Side-Chain Changes in a Helical Minibinder Against the ClpS Core Domain of Triparma

The target is the ClpS core domain-containing protein from the alga Triparma; ClpS proteins are adaptors that hand substrates to a bacterial-type protease. The site poses a mixed chemical problem. Its helices present an aromatic ring, Y70, and two methionines, M73 and M74, beside the small A55. Around them stand basic residues (R51, R56, K78), acidic ones (E52, E66) and polar ones (S65, S67, Q71). A binder has to cover the greasy part while answering charges of both signs nearby.

Target sequence: MPLYALQSTGGAVLERPAVADKIAPSVKKESSKTKAKGWQLRIYNDSLNTREHVARCLVQVTGKSESEAYQLMMSAHKHGIAVVGIWMFEQAEAYKEALIQTGLVADITPME

Starting binder, 94 residues: MTEEEYLEEARERLFEALFIEDPEELREELKERLEILRRIADNIPNGEEIIEALSKGVEALIESEDSDERDEEVDERAIELLEEIRELKEEVNQ

Predicted structure:
Amino acid sequence: MPLYALQSTGGAVLERPAVADKIAPSVKKESSKTKAKGWQLRIYNDSLNTREHVARCLVQVTGKSESEAYQLMMSAHKHGIAVVGIWMFEQAEAYKEALIQTGLVADITPME
Amino acid sequence: MTEEEYLEEARERLFEALFIEDPEELREELKERLEILRRIADNIPNGEEIIEALSKGVEALIESEDSDERDEEVDERAIELLEEIRELKEEVNQ
């Protein structure tokens, strides 16, 4: 007779974008067009920042390993741009803002 | 000084030097920093094995040519050295 499972899982409700599904479609219909997608964080070559500063910022802000940060810094230096990684919007935006606060030139763009 | 502390000292000293753009200055700094690390190693548990591993990577960088054609080789060897240091630190922590 256990017709009800304990489905109240606060974490699961918070983790799912089910809010859009449970709210009337009119509110979240436009939001469904913007399904959760990754956002690409990029840095650009900038002669005002030393190579050391760039690499250390990538480690400190985004948690890249030192070898990854060195490689990204050199890519930006050689090619003008480097893709640091892909995160969900809130995380990518937070990383972008933190990198900008350290003096780097950075932006984010949605993965299409 | 413990193995972990030694490796952290080595990491910082070597990582800092890798940002030197002038090839001759880079080699001179790496030589000096490696010599310091060798002298410290005498008092470190497993110091001979650790410094031998670090020395191979550092010496590869020191022996790199100074030409523009060699900039990619220097970068590759720098990345390899940083990976080796990370791996050594993981081994010591296991």

The starting binder meets this surface with helix 1, the loop after it, and helix 4. Every structure and every effect on binding described here is computed, a reasonable guess and not a laboratory result. Each mutant is compared with the parent, the best design so far.

The first mutant combines F19R, A78L and E83N. In the parent, F19 on helix 1 packs against target R51, E52, A55, Y70 and M73. On helix 4, A78 rests on target Y70, and E83 hydrogen-bonds to target S67. The triple change is annotated as probably a worse binder, so the parent stays. The mutant has no reliably predicted placement, so new contacts cannot be read. One likely factor is that arginine puts a positive charge where a greasy ring sat, close to target R51, but the three changes are not separated.

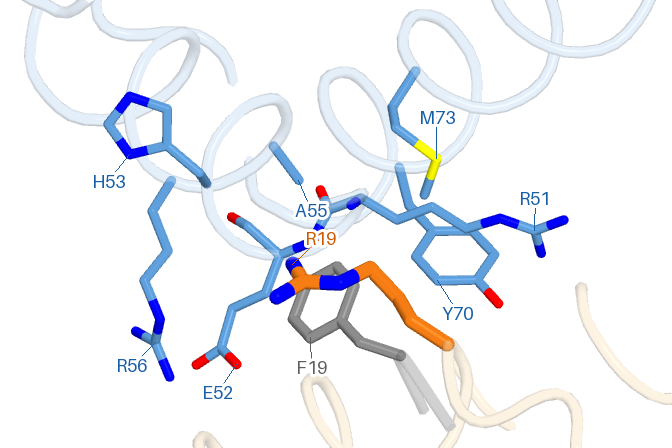
Close-up of F19R with target residues R51, E52, A55, Y70 and M73; the old side chain is gray, the new one orange and the target blue. The close-ups each come from a single predicted structure, whose polar contacts are dashed; only those that persist from model to model count as bonds in the text.

The next mutant carries R11H, F15Y and F19K, all on helix 1. R11 forms a salt bridge with target E66, F15 packs on target R56 and E66, and F19 fills its place around target Y70 and M73. The direction of predicted binding is downward, and the parent is kept. Again the model does not settle on a pose. Lysine at 19, like arginine, swaps an aromatic surface for a charged chain, which may contribute; the shares of H11 and Y15 are unknown.

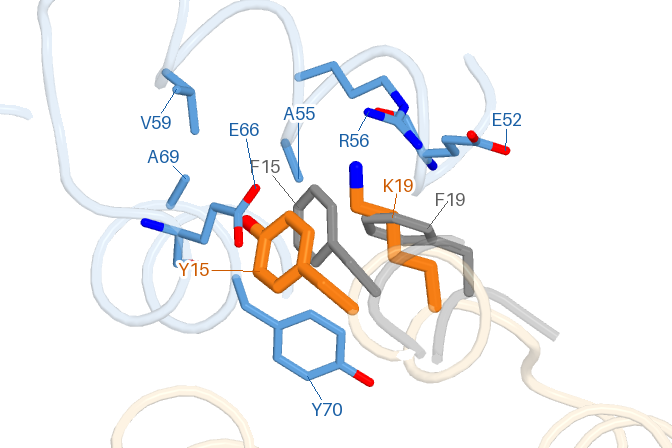
Close-up of F19K and F15Y, laid onto the parent's pose, with target residues E52, A55, R56, E66 and Y70.

F15Q and D75I come together in another mutant. F15 covers target R56 and E66, while D75 on helix 4 packs on target M74 and pairs with the positive charge of target K78. Given these changes, the model would expect diminished binding, and the parent stands. The interface is not confidently modelled. The pair removes both an aromatic ring and a charge partner for K78, either of which could matter.

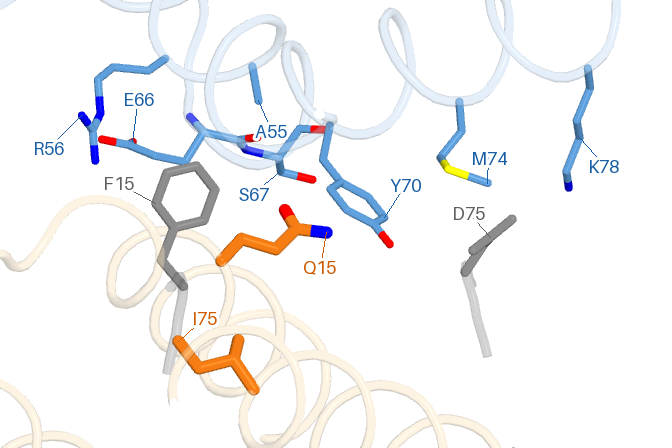
Close-up of F15Q and D75I with target residues R56, E66, M74 and K78.

F19E and L82R place a charge on each helix. F19 has the contacts already described, and L82 on helix 4 packs on target S67 and Y70. This mutant is annotated as probably a worse binder; neither change is carried forward. No dependable pose emerges. Both changes replace greasy side chains facing Y70 with charged ones, a plausible cause, though the two are not tested apart.

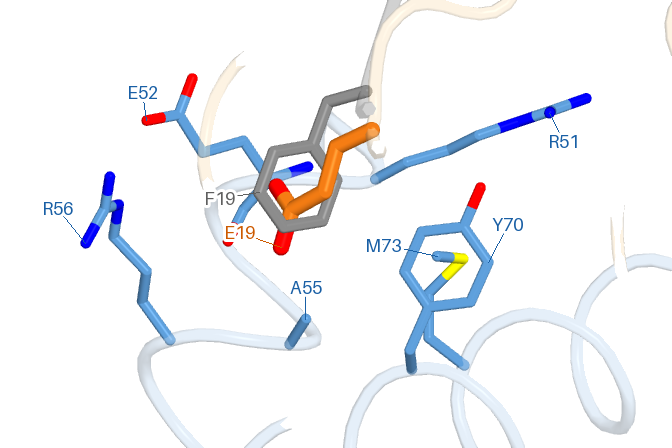
Close-up of F19E, laid onto the parent's pose, with target residues R51, E52, A55, Y70 and M73.

L18N, I20V and I79Y are made together. L18 on helix 1 packs on target Y70 and also hydrogen-bonds to it through its own backbone. I20, in the loop, has no steady target contact, and I79 on helix 4 packs on target Q71. Predicted binding moves downward, and the parent remains. The mutant's contacts are too uncertain to interpret. Losing the greasy leucine beside Y70 may be part of the cause, but the bulkier Y79 could be as well.

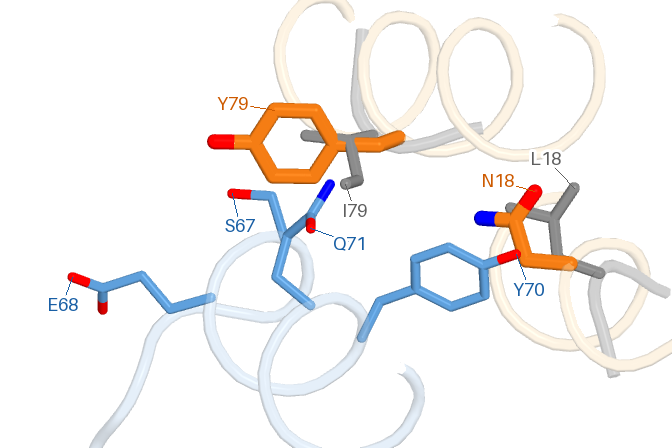
Close-up of I79Y and L18N with target residues S67, Y70 and Q71.

R86E is a single change near the end of helix 4, where R86 has no steady contact with the target. Given R86E, the model would expect binding that is essentially unaltered, and the parent is retained. The new E86 side chain hydrogen-bonds to S67 and to the backbone of E66 and S67 on the target. These contacts bring no predicted gain here, perhaps because the negative charge also lies near acidic E66.

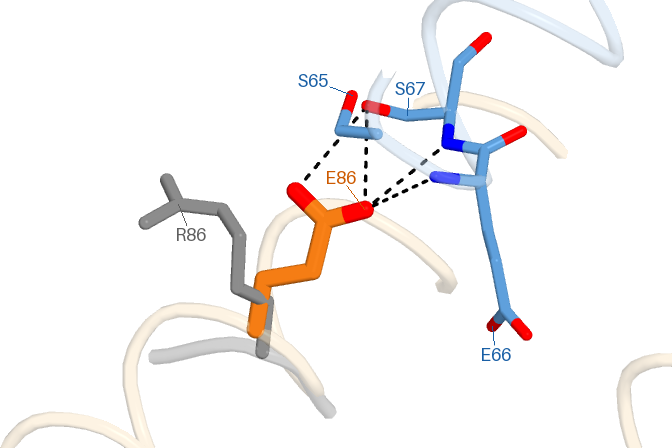
Close-up of R86E with target residues S65, E66 and S67.

E12D, E16K and F19H all fall on helix 1. E12 makes a salt bridge with target R56, E16 sits near the like charge of target E52, and F19 packs around target Y70 and M73. The mutant is annotated as probably a worse binder, and the parent does not change. Its pose is not predicted with confidence. Lysine might have eased the repulsion at E52, but any such benefit does not show in the combination; the more polar ring of histidine at 19 is one possible reason.

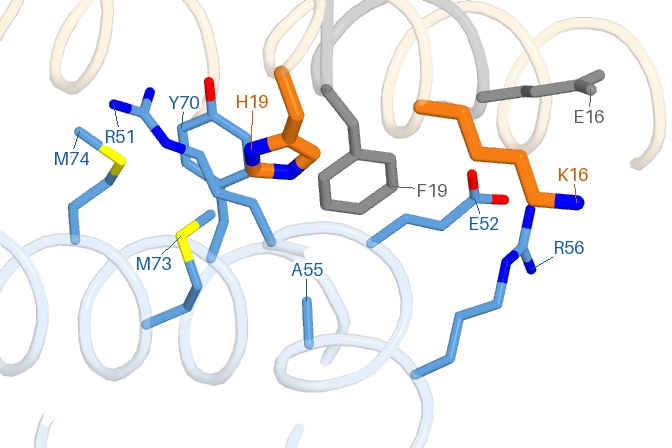
Close-up of F19H and E16K, laid onto the parent's pose, with target residues R51, E52, R56, Y70 and M73.

R11K, E83K and N93A span both helices. R11 holds its salt bridge with target E66, E83 hydrogen-bonds to target S67, and N93, near the end of the chain, has no steady target contact. The direction of predicted binding is strongly upward, and all three changes pass into the new parent. K11 keeps the packing and salt bridge with E66, K83 has only a marginal contact with S67, and A93 remains clear of the target. L82 now also packs on E66. These contacts do not explain so large a predicted gain, nor show which change drives it.

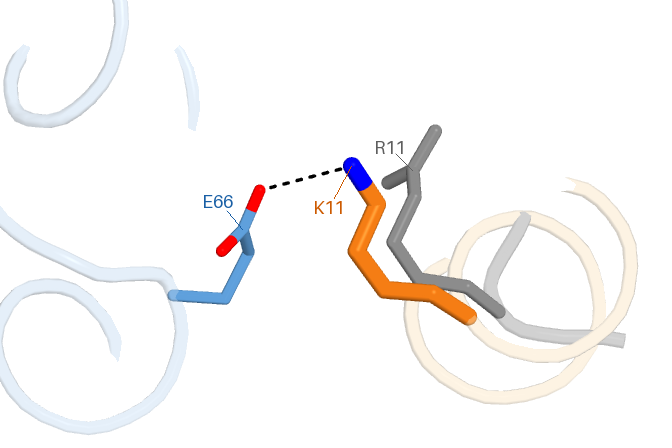
Close-up of R11K with target residue E66.

D75Y, I79N and L82N alter three positions on helix 4. D75 packs on target M74 and pairs with K78, I79 packs on target Q71, and L82 covers target E66, S67 and Y70. Given this set, the model would expect binding that is greatly diminished, so the parent is unchanged. N79 hydrogen-bonds to the backbone of S67 and packs on S67 and Y70, but N82 has no steady contact and Y75 only grazes Y70. Binder residues E21 and A78 also lose their packing on R51 and Y70. The loss of greasy cover from L82 is a likely contributor, not an isolated one.

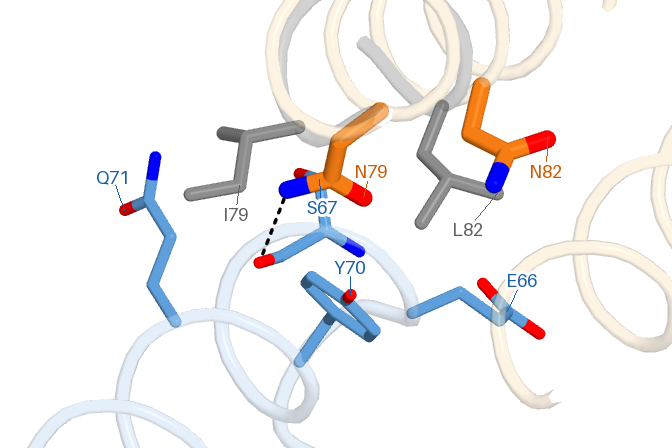
Close-up of I79N and L82N with target residues E66, S67, Y70 and Q71.

E16S and I79F pair a helix 1 change with a helix 4 change. E16 lies near the like charge of target E52, and I79 packs on target Q71. The mutant is annotated as probably a much worse binder, and the parent is kept. S16 gains a hydrogen bond to R56, and F79 packs on S67 and Q71. Elsewhere, the L18 backbone hydrogen bond to Y70 disappears, as do the packing and salt bridge of binder E21 with R51, while binder E8 comes near the like charge of E66. The larger ring at 79 may disturb the fit, though E16S could also be responsible.

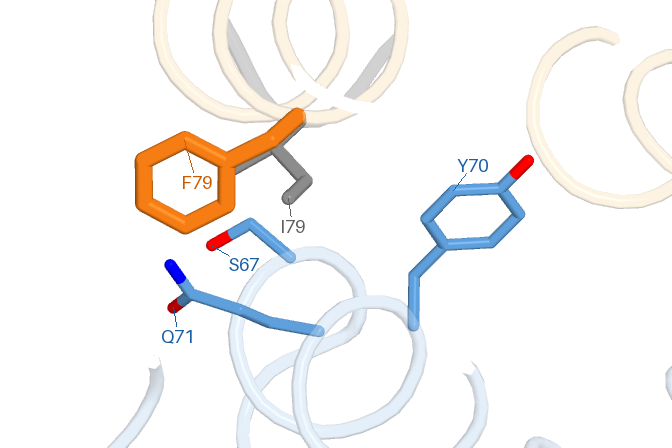
Close-up of I79F with target residues S67, Y70 and Q71.

I44V and R86E are combined in the current parent. I44, in a loop, has no steady target contact, and R86 now packs on target S65. Predicted binding moves upward, and both changes are carried forward. V44 still makes no steady contact. E86 packs on S67, hydrogen-bonds to it, and hydrogen-bonds to the backbone of E66 and S67, despite the nearby like charge of E66. The added hydrogen bonds are a reasonable explanation, but this mutant alone cannot rule out a share for I44V.

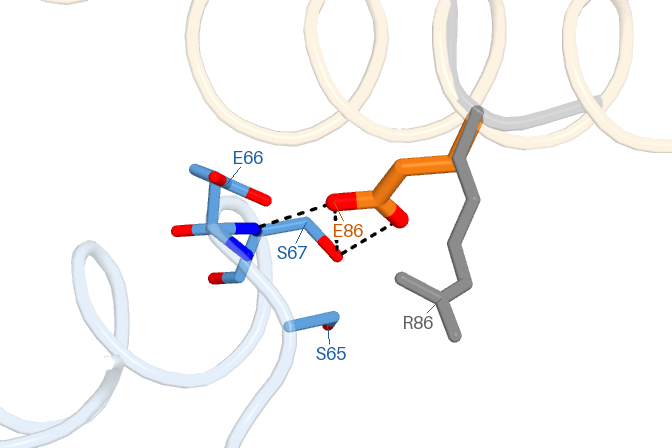
Close-up of R86E, in the current parent, with target residues S65, E66 and S67.

D75A is a single change on helix 4, where D75 packs on target M74 and forms a salt bridge with K78. Given D75A, the model would expect improved binding, and A75 enters the parent. A75 still packs on M74, but the salt bridge from this position is gone. The contact list does not explain the gain; a small, uncharged side chain may simply sit more easily beside the methionine.

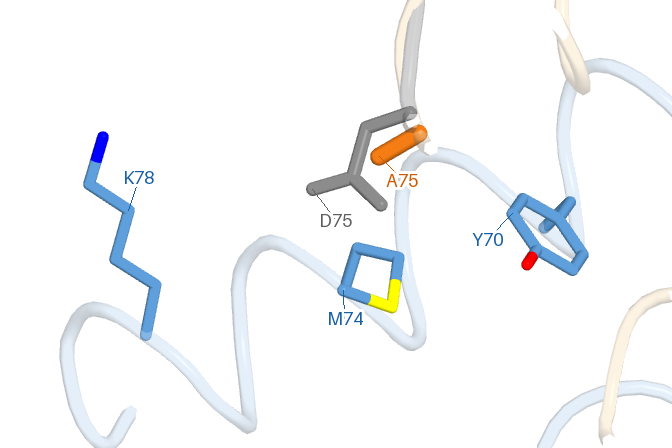
Close-up of D75A with target residues Y70, M74 and K78.

E72V, L82Y and E86W are made together on helix 4. E72 forms a salt bridge with target K78, L82 packs on target E66, S67 and Y70, and E86 hydrogen-bonds around E66 and S67. The mutant is annotated as probably a much worse binder, and the parent stands. No firm pose supports a reading of the new side chains. The set gives up charge pairing at K78 and E86's hydrogen bonds, so several causes are possible.

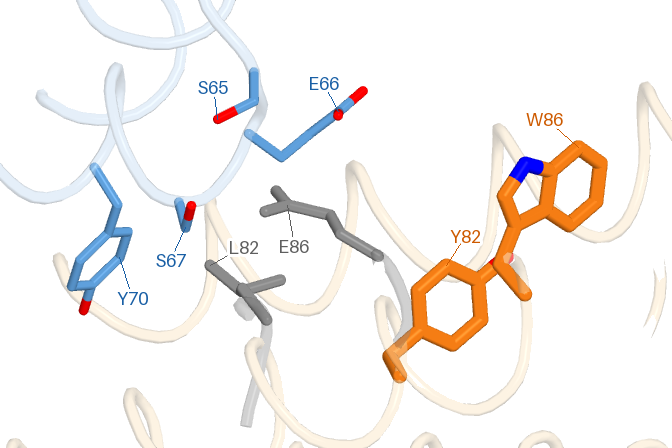
Close-up of E86W and L82Y, laid onto the parent's pose, with target residues E66, S67 and Y70.

F19Y alone adds one hydroxyl group to the ring that packs on target R51, E52, A55, Y70 and M73. The direction of predicted binding is sharply downward, and F19 stays. Y19 packs on the same five residues, so the contacts do not account for the drop. A plausible inference is that the added polar group is poorly accommodated in this largely greasy spot.

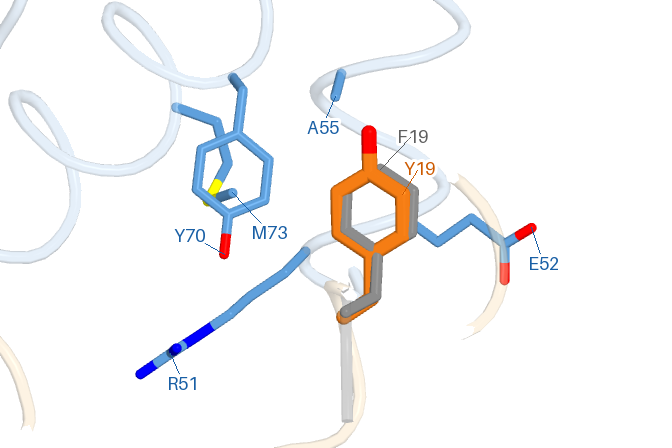
Close-up of F19Y with target residues R51, E52, A55, Y70 and M73.

E86R tests position 86 alone. In the parent, E86 hydrogen-bonds to target S67 and to the backbone of E66 and S67. Given E86R, the model would expect diminished binding, and the parent keeps E86. R86 packs on S65 but has none of those hydrogen bonds, and their loss is the likely reason. The result supports a real share for glutamate in the earlier combination with I44V.

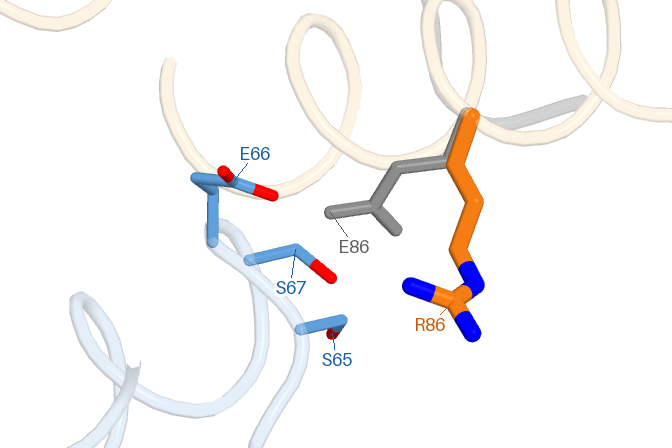
Close-up of E86R with target residues S65, E66 and S67.

I79S is a single change on helix 4, where I79 packs on target Y70 and Q71. The mutant is annotated as probably a much worse binder and is not carried forward. S79 hydrogen-bonds with S67 through both its backbone and its side chain, and it still packs on Q71. It loses the packing on Y70, however, and E86 loses its hydrogen bonds to S67 and its backbone. The new polar contacts probably do not repay the lost greasy surface and the displaced E86 bonds.

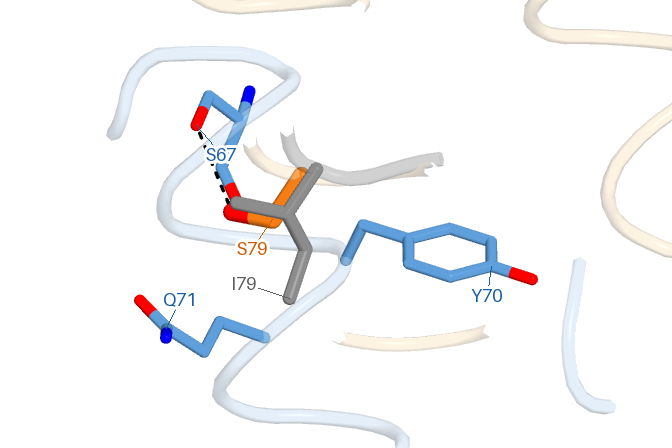
Close-up of I79S with target residues S67, Y70 and Q71.

The best design overall is therefore the parent carrying R11K, E83K, N93A, I44V, R86E and D75A, with predicted binding far better than that of the starting binder.

Final binder sequence: MTEEEYLEEAKERLFEALFIEDPEELREELKERLEILRRIADNVPNGEEIIEALSKGVEALIESEDSDERDEEVAERAIELLKEIEELKEEVAQ

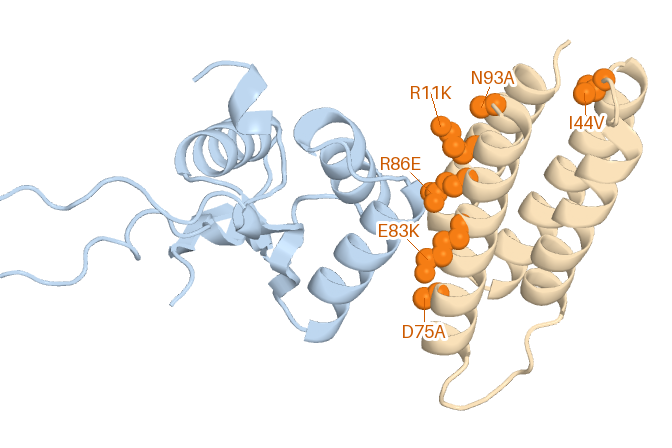
The whole final complex, with the target pale blue, the binder pale orange and the side chains that differ from the start shown as orange spheres.

Taken together, the predictions favor a greasy center with well-placed charges around it. Position 19 matters most clearly: it calls for phenylalanine against target Y70, M73 and A55. Tyrosine alone is predicted to be much worse, and the mutants with arginine, lysine, glutamate or histidine there all fall too, though always alongside other changes. Position 79 favors isoleucine; serine alone is strongly disfavored, while asparagine, tyrosine and phenylalanine fail only in combinations. Leucines at 18 and 82 suit Y70, and every mutant that replaces either one is predicted to be worse, but neither position is tested alone.

At the rim, a positive side chain at 11 can pair with target E66, and acidic residues at 12, 21 and 72 pair with R56, R51 and K78. Position 86 favors glutamate over arginine in the later parent, where it hydrogen-bonds around S67, yet the same change made no clear difference in the starting binder, so its value depends on context. Beside M74, position 75 favors a small alanine even at the cost of a salt bridge. The large gain with R11K, E83K and N93A remains unassigned. What to avoid is polarity or charge in the central greasy patch, and the assumption that a new hydrogen bond will repay the packing it displaces.